# A minibinder on a loop-rich face of a TAT signal sequence protein

The surface covered by this 91-residue minibinder consisted mostly of loops, with exposed aromatic and aliphatic side chains bordered by charged ones. It belonged to a protein from Actinomycetes annotated as a TAT (twin-arginine translocation) pathway signal sequence. All structures and binding effects described here came from computation, and none was measured.

Target: MTSIDRRHFFALGGMALGAASLTSLPATALASPATSTWRRQKSVNGWSVLGGNEVERFPVEGSNLSVELAPAAAPVLLYVARRFVYDIESQLQPGEITGHTTDTRVRAPYESTYLSGSGITIRPLFYPVGAKNGFFEEQRIVIRDILADCEGLVAWGGDLDPVKESHFHITAPPTSGRYRALAAKIGGWDDEPGKGAGSINAFAPRRLARARPN

Starting binder: MRIRRSKKFLKLFKKFERKLYSFLENGDGDTDDLIDLLRRLKKENDDSGNQEIRRILSIFVNVLEYRNKYDVDRESVIYLLDELREEVDRR

In the starting model, binder helices 3 and 4 lay across the target's R123–F136 stretch, and the loop joining them approached the target's P33. Each variant was made from the current lead, the best design up to that point, and compared with it. Substitutions always refer to the binder.

## The loop and the face of helix 4

D71W+V72H+Y79G+E83K was predicted to bind far worse than the starting design, and no reliable complex emerged. Loop residues D71 and V72 had only grazed the target's P33 and R107. On helix 4, Y79 had hydrogen-bonded to the target's E96 and R123 while resting on L125 and F126, and E83 had formed a salt bridge with R123. Glycine removed the ring and lysine reversed the charge, either of which could have contributed.

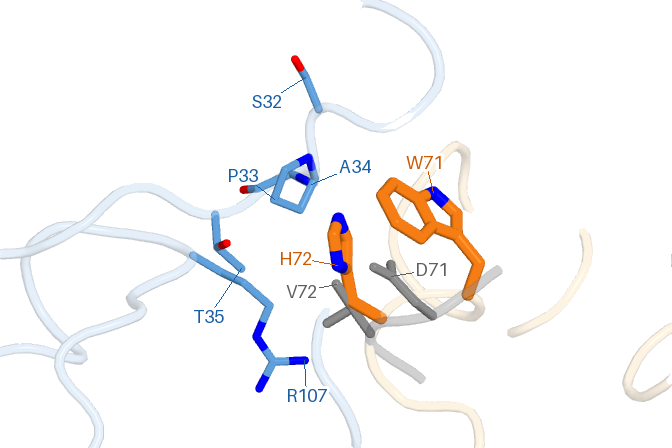
D71W and V72H laid onto the earlier pose near target P33 and R107, with old side chains gray, new ones orange and target residues blue. The close-ups each come from a single predicted structure, whose polar contacts are dashed; some don't hold up in repeat predictions, and the text doesn't count them.

Y66L+Y79A was also expected to reduce affinity sharply, again without a dependable binding mode. Y66, on helix 3, had merely brushed the target's G130 and K132. The likelier cause was therefore Y79A, since alanine has neither the hydroxyl nor the broad ring of tyrosine.

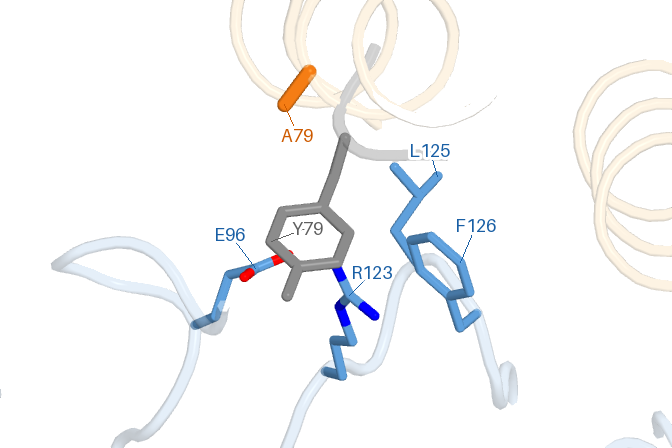
Y79A with target E96, R123, L125 and F126.

S58T+D71P was predicted to bind better and became the current lead. On helix 3, threonine made slight contact with the target's N133, where serine had made no lasting contact. In the loop, proline settled against the target's A31 and P33. A rigid, nonpolar ring plausibly suited those neighbors better than a carboxylate, although neither substitution was tested alone.

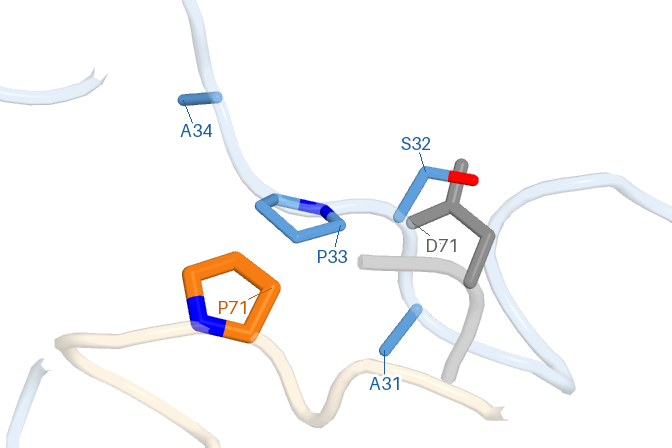
D71P beside target A31, S32 and P33, with the old binder laid onto the new pose.

V72P+E75Y+S76A+L80K was expected to hurt greatly, and the binder could not be placed reliably. V72 had been peripheral, but on helix 4, E75 had leaned on the target's L125, S76 on L125 and P128, and L80 on F126. Putting a charged lysine at this nonpolar patch was one possible cause.

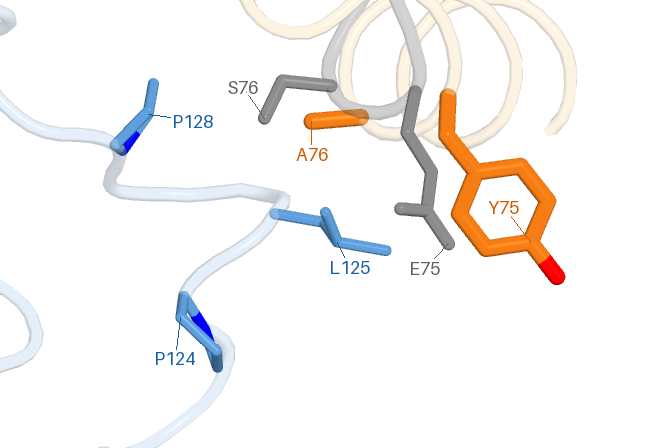
E75Y and S76A laid onto the earlier pose near target P124, L125 and P128.

## Around the target's L125 and F126

Q51F+E52I+Y66T+Y79V was predicted to bind worse, in a shifted position. On helix 3, F51 kept the contact with the target's F136, I52 lost the faint contacts of glutamate, and T66 gave up K132 for a light touch on G130. V79 still reached the target's L125 but lost F126 and the hydrogen bonds to E96 and R123, suggesting that a small hydrophobic residue did only part of the tyrosine's job.

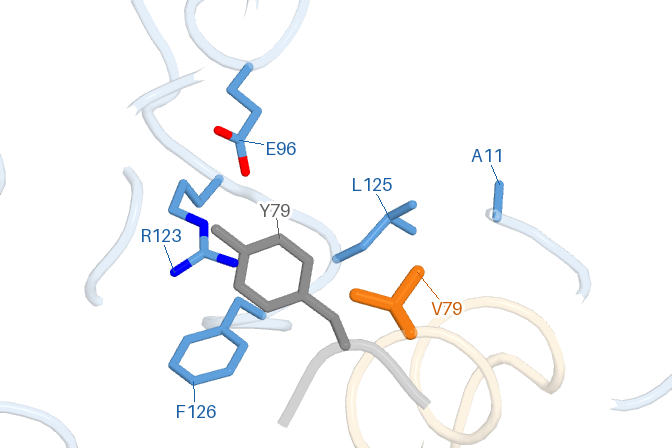
Y79V with target E96, R123, L125 and F126.

For P71I+L80M, affinity was expected to fall steeply. The contacts did not explain this: I71 still lay against the target's A31 and P33 and added S32, while M80 still met F126. Lost loop rigidity or a poorer fit of the flexible methionine remained conjectures.

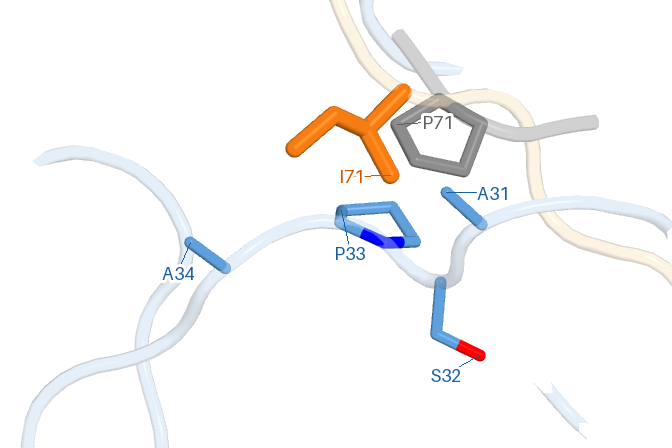
P71I beside target A31, S32 and P33.

The loop variant V72Y+D73T was predicted to bind much worse. Y72 only skimmed the target's A29, L30 and A31, and T73 retained the aspartate's contact with P33. Binder S76 lost its contact with the target's L125, but these small changes hardly accounted for so large an effect.

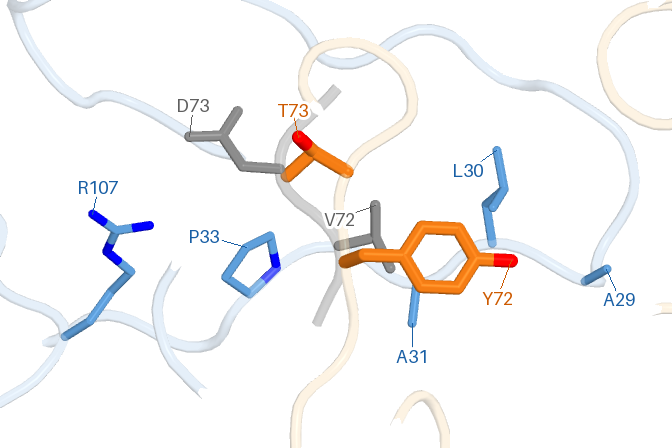
V72Y and D73T near target A29, L30, A31 and P33.

E25D+I59R+R74L+E75Q was expected to cause a large loss of affinity and gave no credible complex. Binder E25 and R74 had been marginal contacts, and E75 had rested on the target's L125. I59, on helix 3, had sat against the target's F126 and G134, so a long, charged arginine in that nonpolar space was the leading suspect.

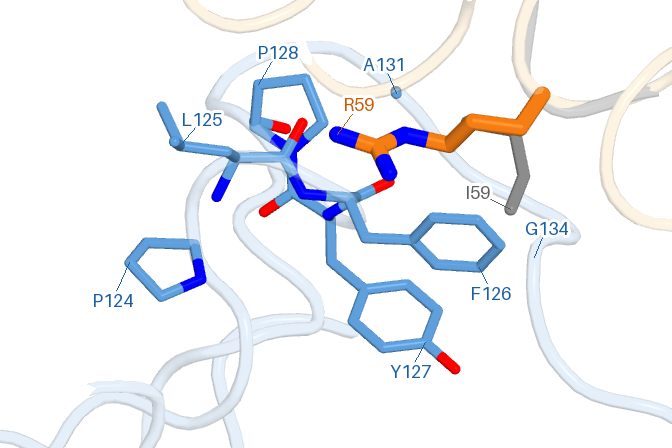
I59R laid onto the earlier pose among target F126, Y127, P128 and G134.

E83S was expected to leave affinity about unchanged and was not kept. Serine lost the salt bridge to the target's R123 and only grazed R123 and F126. The binder shifted, bringing its L24 against the target's L30. The salt bridge thus appeared dispensable, or its loss was offset by the shift.

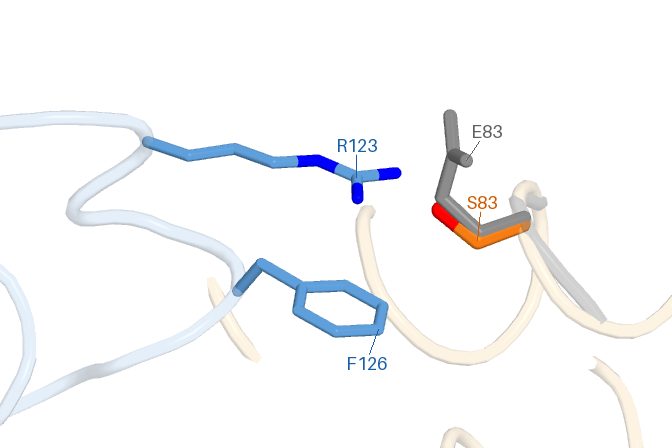
E83S with target R123 and F126, with the old binder laid onto the new pose.

## The helices on either side of the loop

N62S, on helix 3, was expected to enhance affinity and was carried forward. Like asparagine, serine contacted the target's A131 and hydrogen-bonded to the backbone of K132. Elsewhere, binder Y66 gained a contact with the target's G130, and binder L24 with its L30. The shorter side chain may have let the helix sit closer while preserving the hydrogen bond.

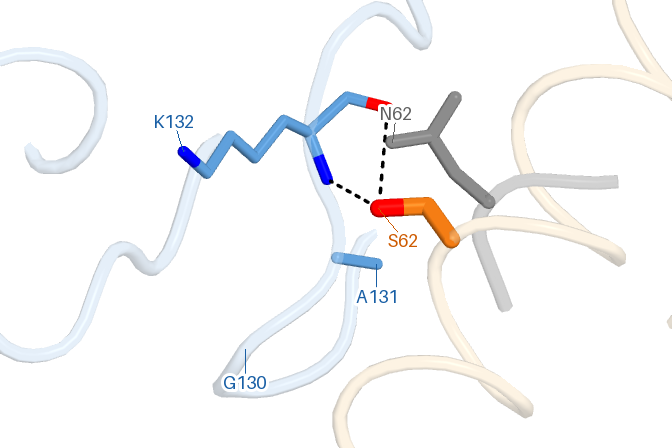
N62S beside target G130, A131 and K132.

D73R+R74K was predicted to bind far worse, with no trustworthy placement. In the current lead, D73 lay against the target's P33, and R74, at the start of helix 4, against its L25 and L30. The charge reversal at 73 might have been unfavorable near the target's R107, but the two substitutions were not separated.

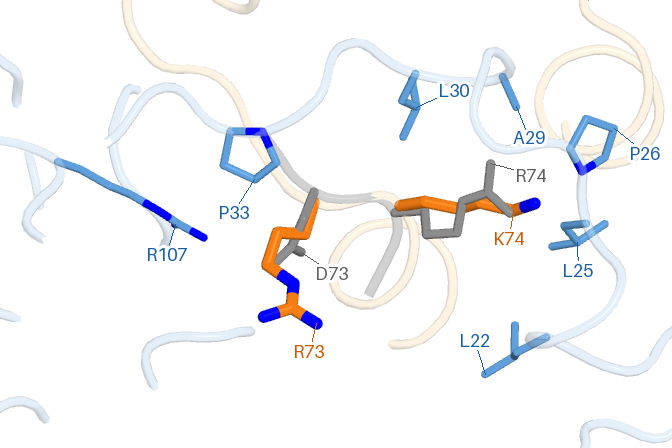
D73R and R74K laid onto the earlier pose near target L25, L30, P33 and R107.

A severe drop in affinity was expected for R74L+E75Y+S76K+E83S, which likewise yielded no reliable complex. E83S alone had been neutral, which pointed to the other three. R74 had contacted the target's L25 and L30, E75 its L125, and S76 its P128. Lysine may have been too large for the space that serine occupied.

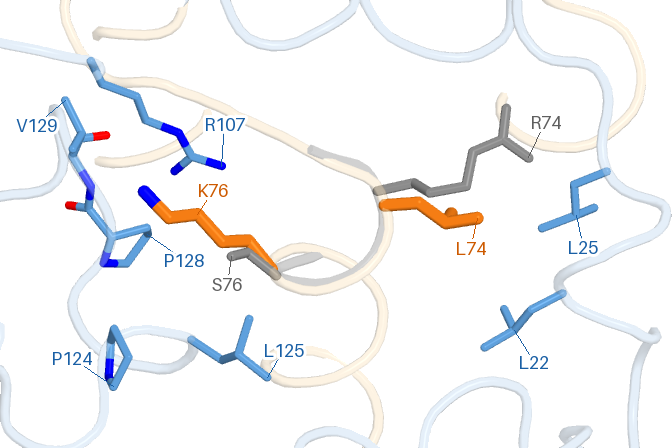
R74L and S76K laid onto the earlier pose near target L25, L125 and P128.

## The start of helix 3 and the target's F136

R55Y was predicted to bind much worse. Arginine had lain along the target's F126, G134 and F136, formed a salt bridge with E89, and hydrogen-bonded to Y127 and the G134 backbone, despite sitting near the like-charged R123. With tyrosine, the binder docked differently: Y55 met the target's V44 and Y110 and hydrogen-bonded to H169. A rigid, neutral ring apparently could not stand in for arginine at the original site.

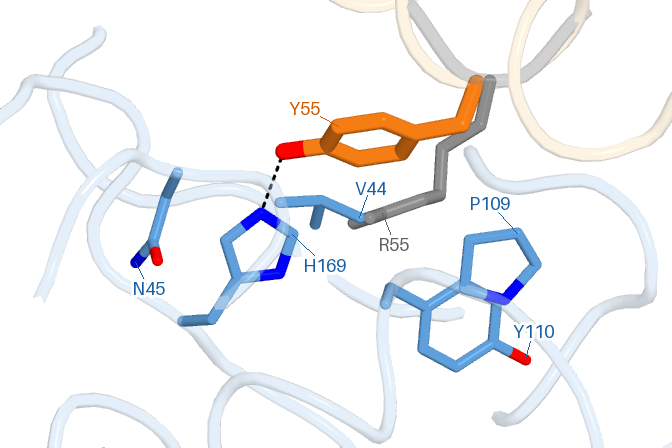
R55Y with target V44, Y110 and H169, with the old binder laid onto the new pose.

Q51R+R85E was expected to help and became the current lead. R51 kept the contact with the target's F136 and added a salt bridge to E138, while binder F23 gained a contact with the target's A29. Position 85, on helix 4, made no lasting contact before or after. The new salt bridge was the most direct explanation, though R85E may have contributed through overall charge.

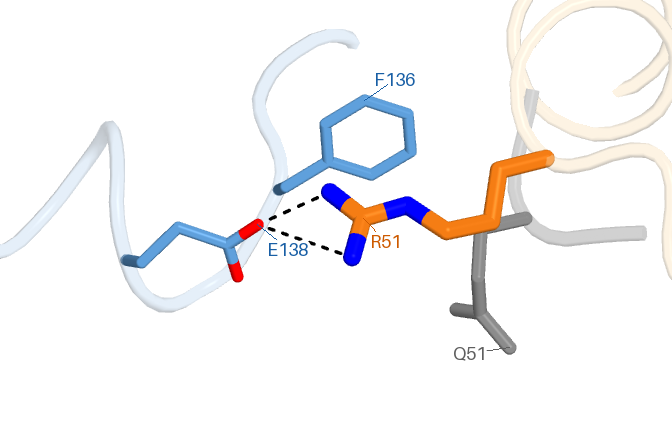
Q51R with target F136 and E138.

R51M+R55Y was predicted to bind about as well as the current lead and was not adopted. It docked in another orientation, with M51 against the target's A108, P109 and P162, and Y55 again at V44, Y110 and H169. Both positions lost their former partners. Methionine may have supported this alternative arrangement, so the tie was no evidence that tyrosine fitted the original site.

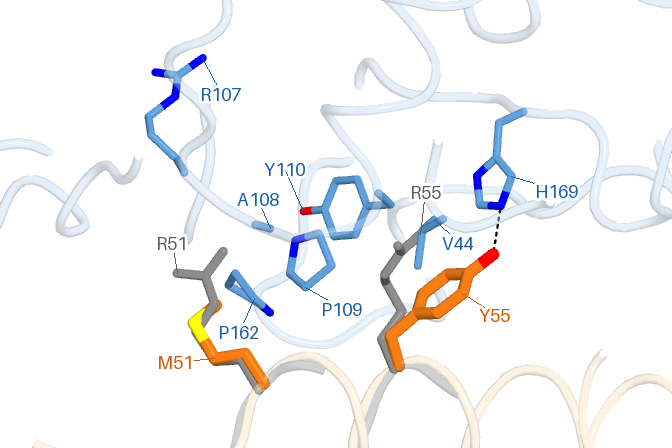
R55Y and R51M near target V44, P109, Y110, P162 and H169, with the old binder laid onto the new pose.

R54E+R55K+R67A+V72P was predicted to bind better and was kept. K55 preserved the contacts with the target's F126 and F136 and the hydrogen bonds to Y127 and the G134 backbone. It lost the E89 salt bridge, but gained a hydrogen bond to Q139 and no longer sat close to R123, possibly easing repulsion. E54 brushed the target's F136, P72 brushed P33, and position 67 stayed out of contact. The binder shifted, and its I59 also reached the target's A131. No single substitution could be credited, but V72P, earlier part of a much poorer variant, was tolerated here.

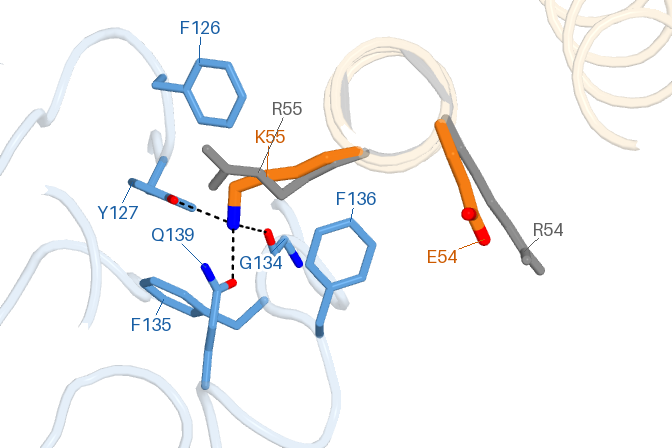
R55K and R54E near target F126, Y127, F136 and Q139, with the old binder laid onto the new pose.

## The interface as a whole

This last variant was the best overall, predicted to bind far better than the starting design, with a confidently modelled interface. It carried Q51R+R54E+R55K+S58T+N62S+R67A+D71P+V72P+R85E.

Final binder: MRIRRSKKFLKLFKKFERKLYSFLENGDGDTDDLIDLLRRLKKENDDSGNREIEKILTIFVSVLEYANKYPPDRESVIYLLDELEEEVDRR

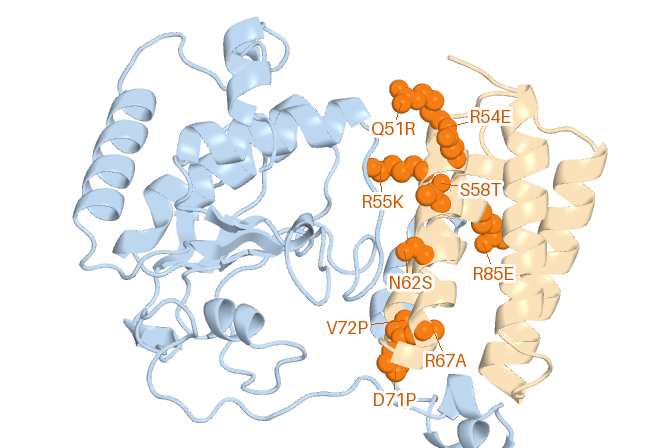
The final complex, with the target pale blue, the binder pale orange and side chains that differ from the start shown as orange spheres.

The predictions favored a nonpolar center, with binder I56, I59 and L80 around the target's F126, and V63 against its P128. They also favored tyrosine at 79, whose ring covered the target's L125 and F126 while its hydroxyl reached E96 and R123. Every variant that replaced it fared worse, though always with other substitutions present.

On helix 3, the models preferred long, flexible, positive side chains: arginine at 51 for the target's F136 and E138, and lysine or arginine at 55 for Y127 and the G134 backbone. Small serine suited position 62, against the target's K132 backbone, and proline at 71 suited the patch around its A31. Glutamate at 83 appeared optional.

The computed results argued against tyrosine at 55, which sent the binder to another site. Less certainly, since these changes came in groups, they argued against positive charges at 59, 76 or 80, smaller residues at 79, and replacement of D73, R74 or E75.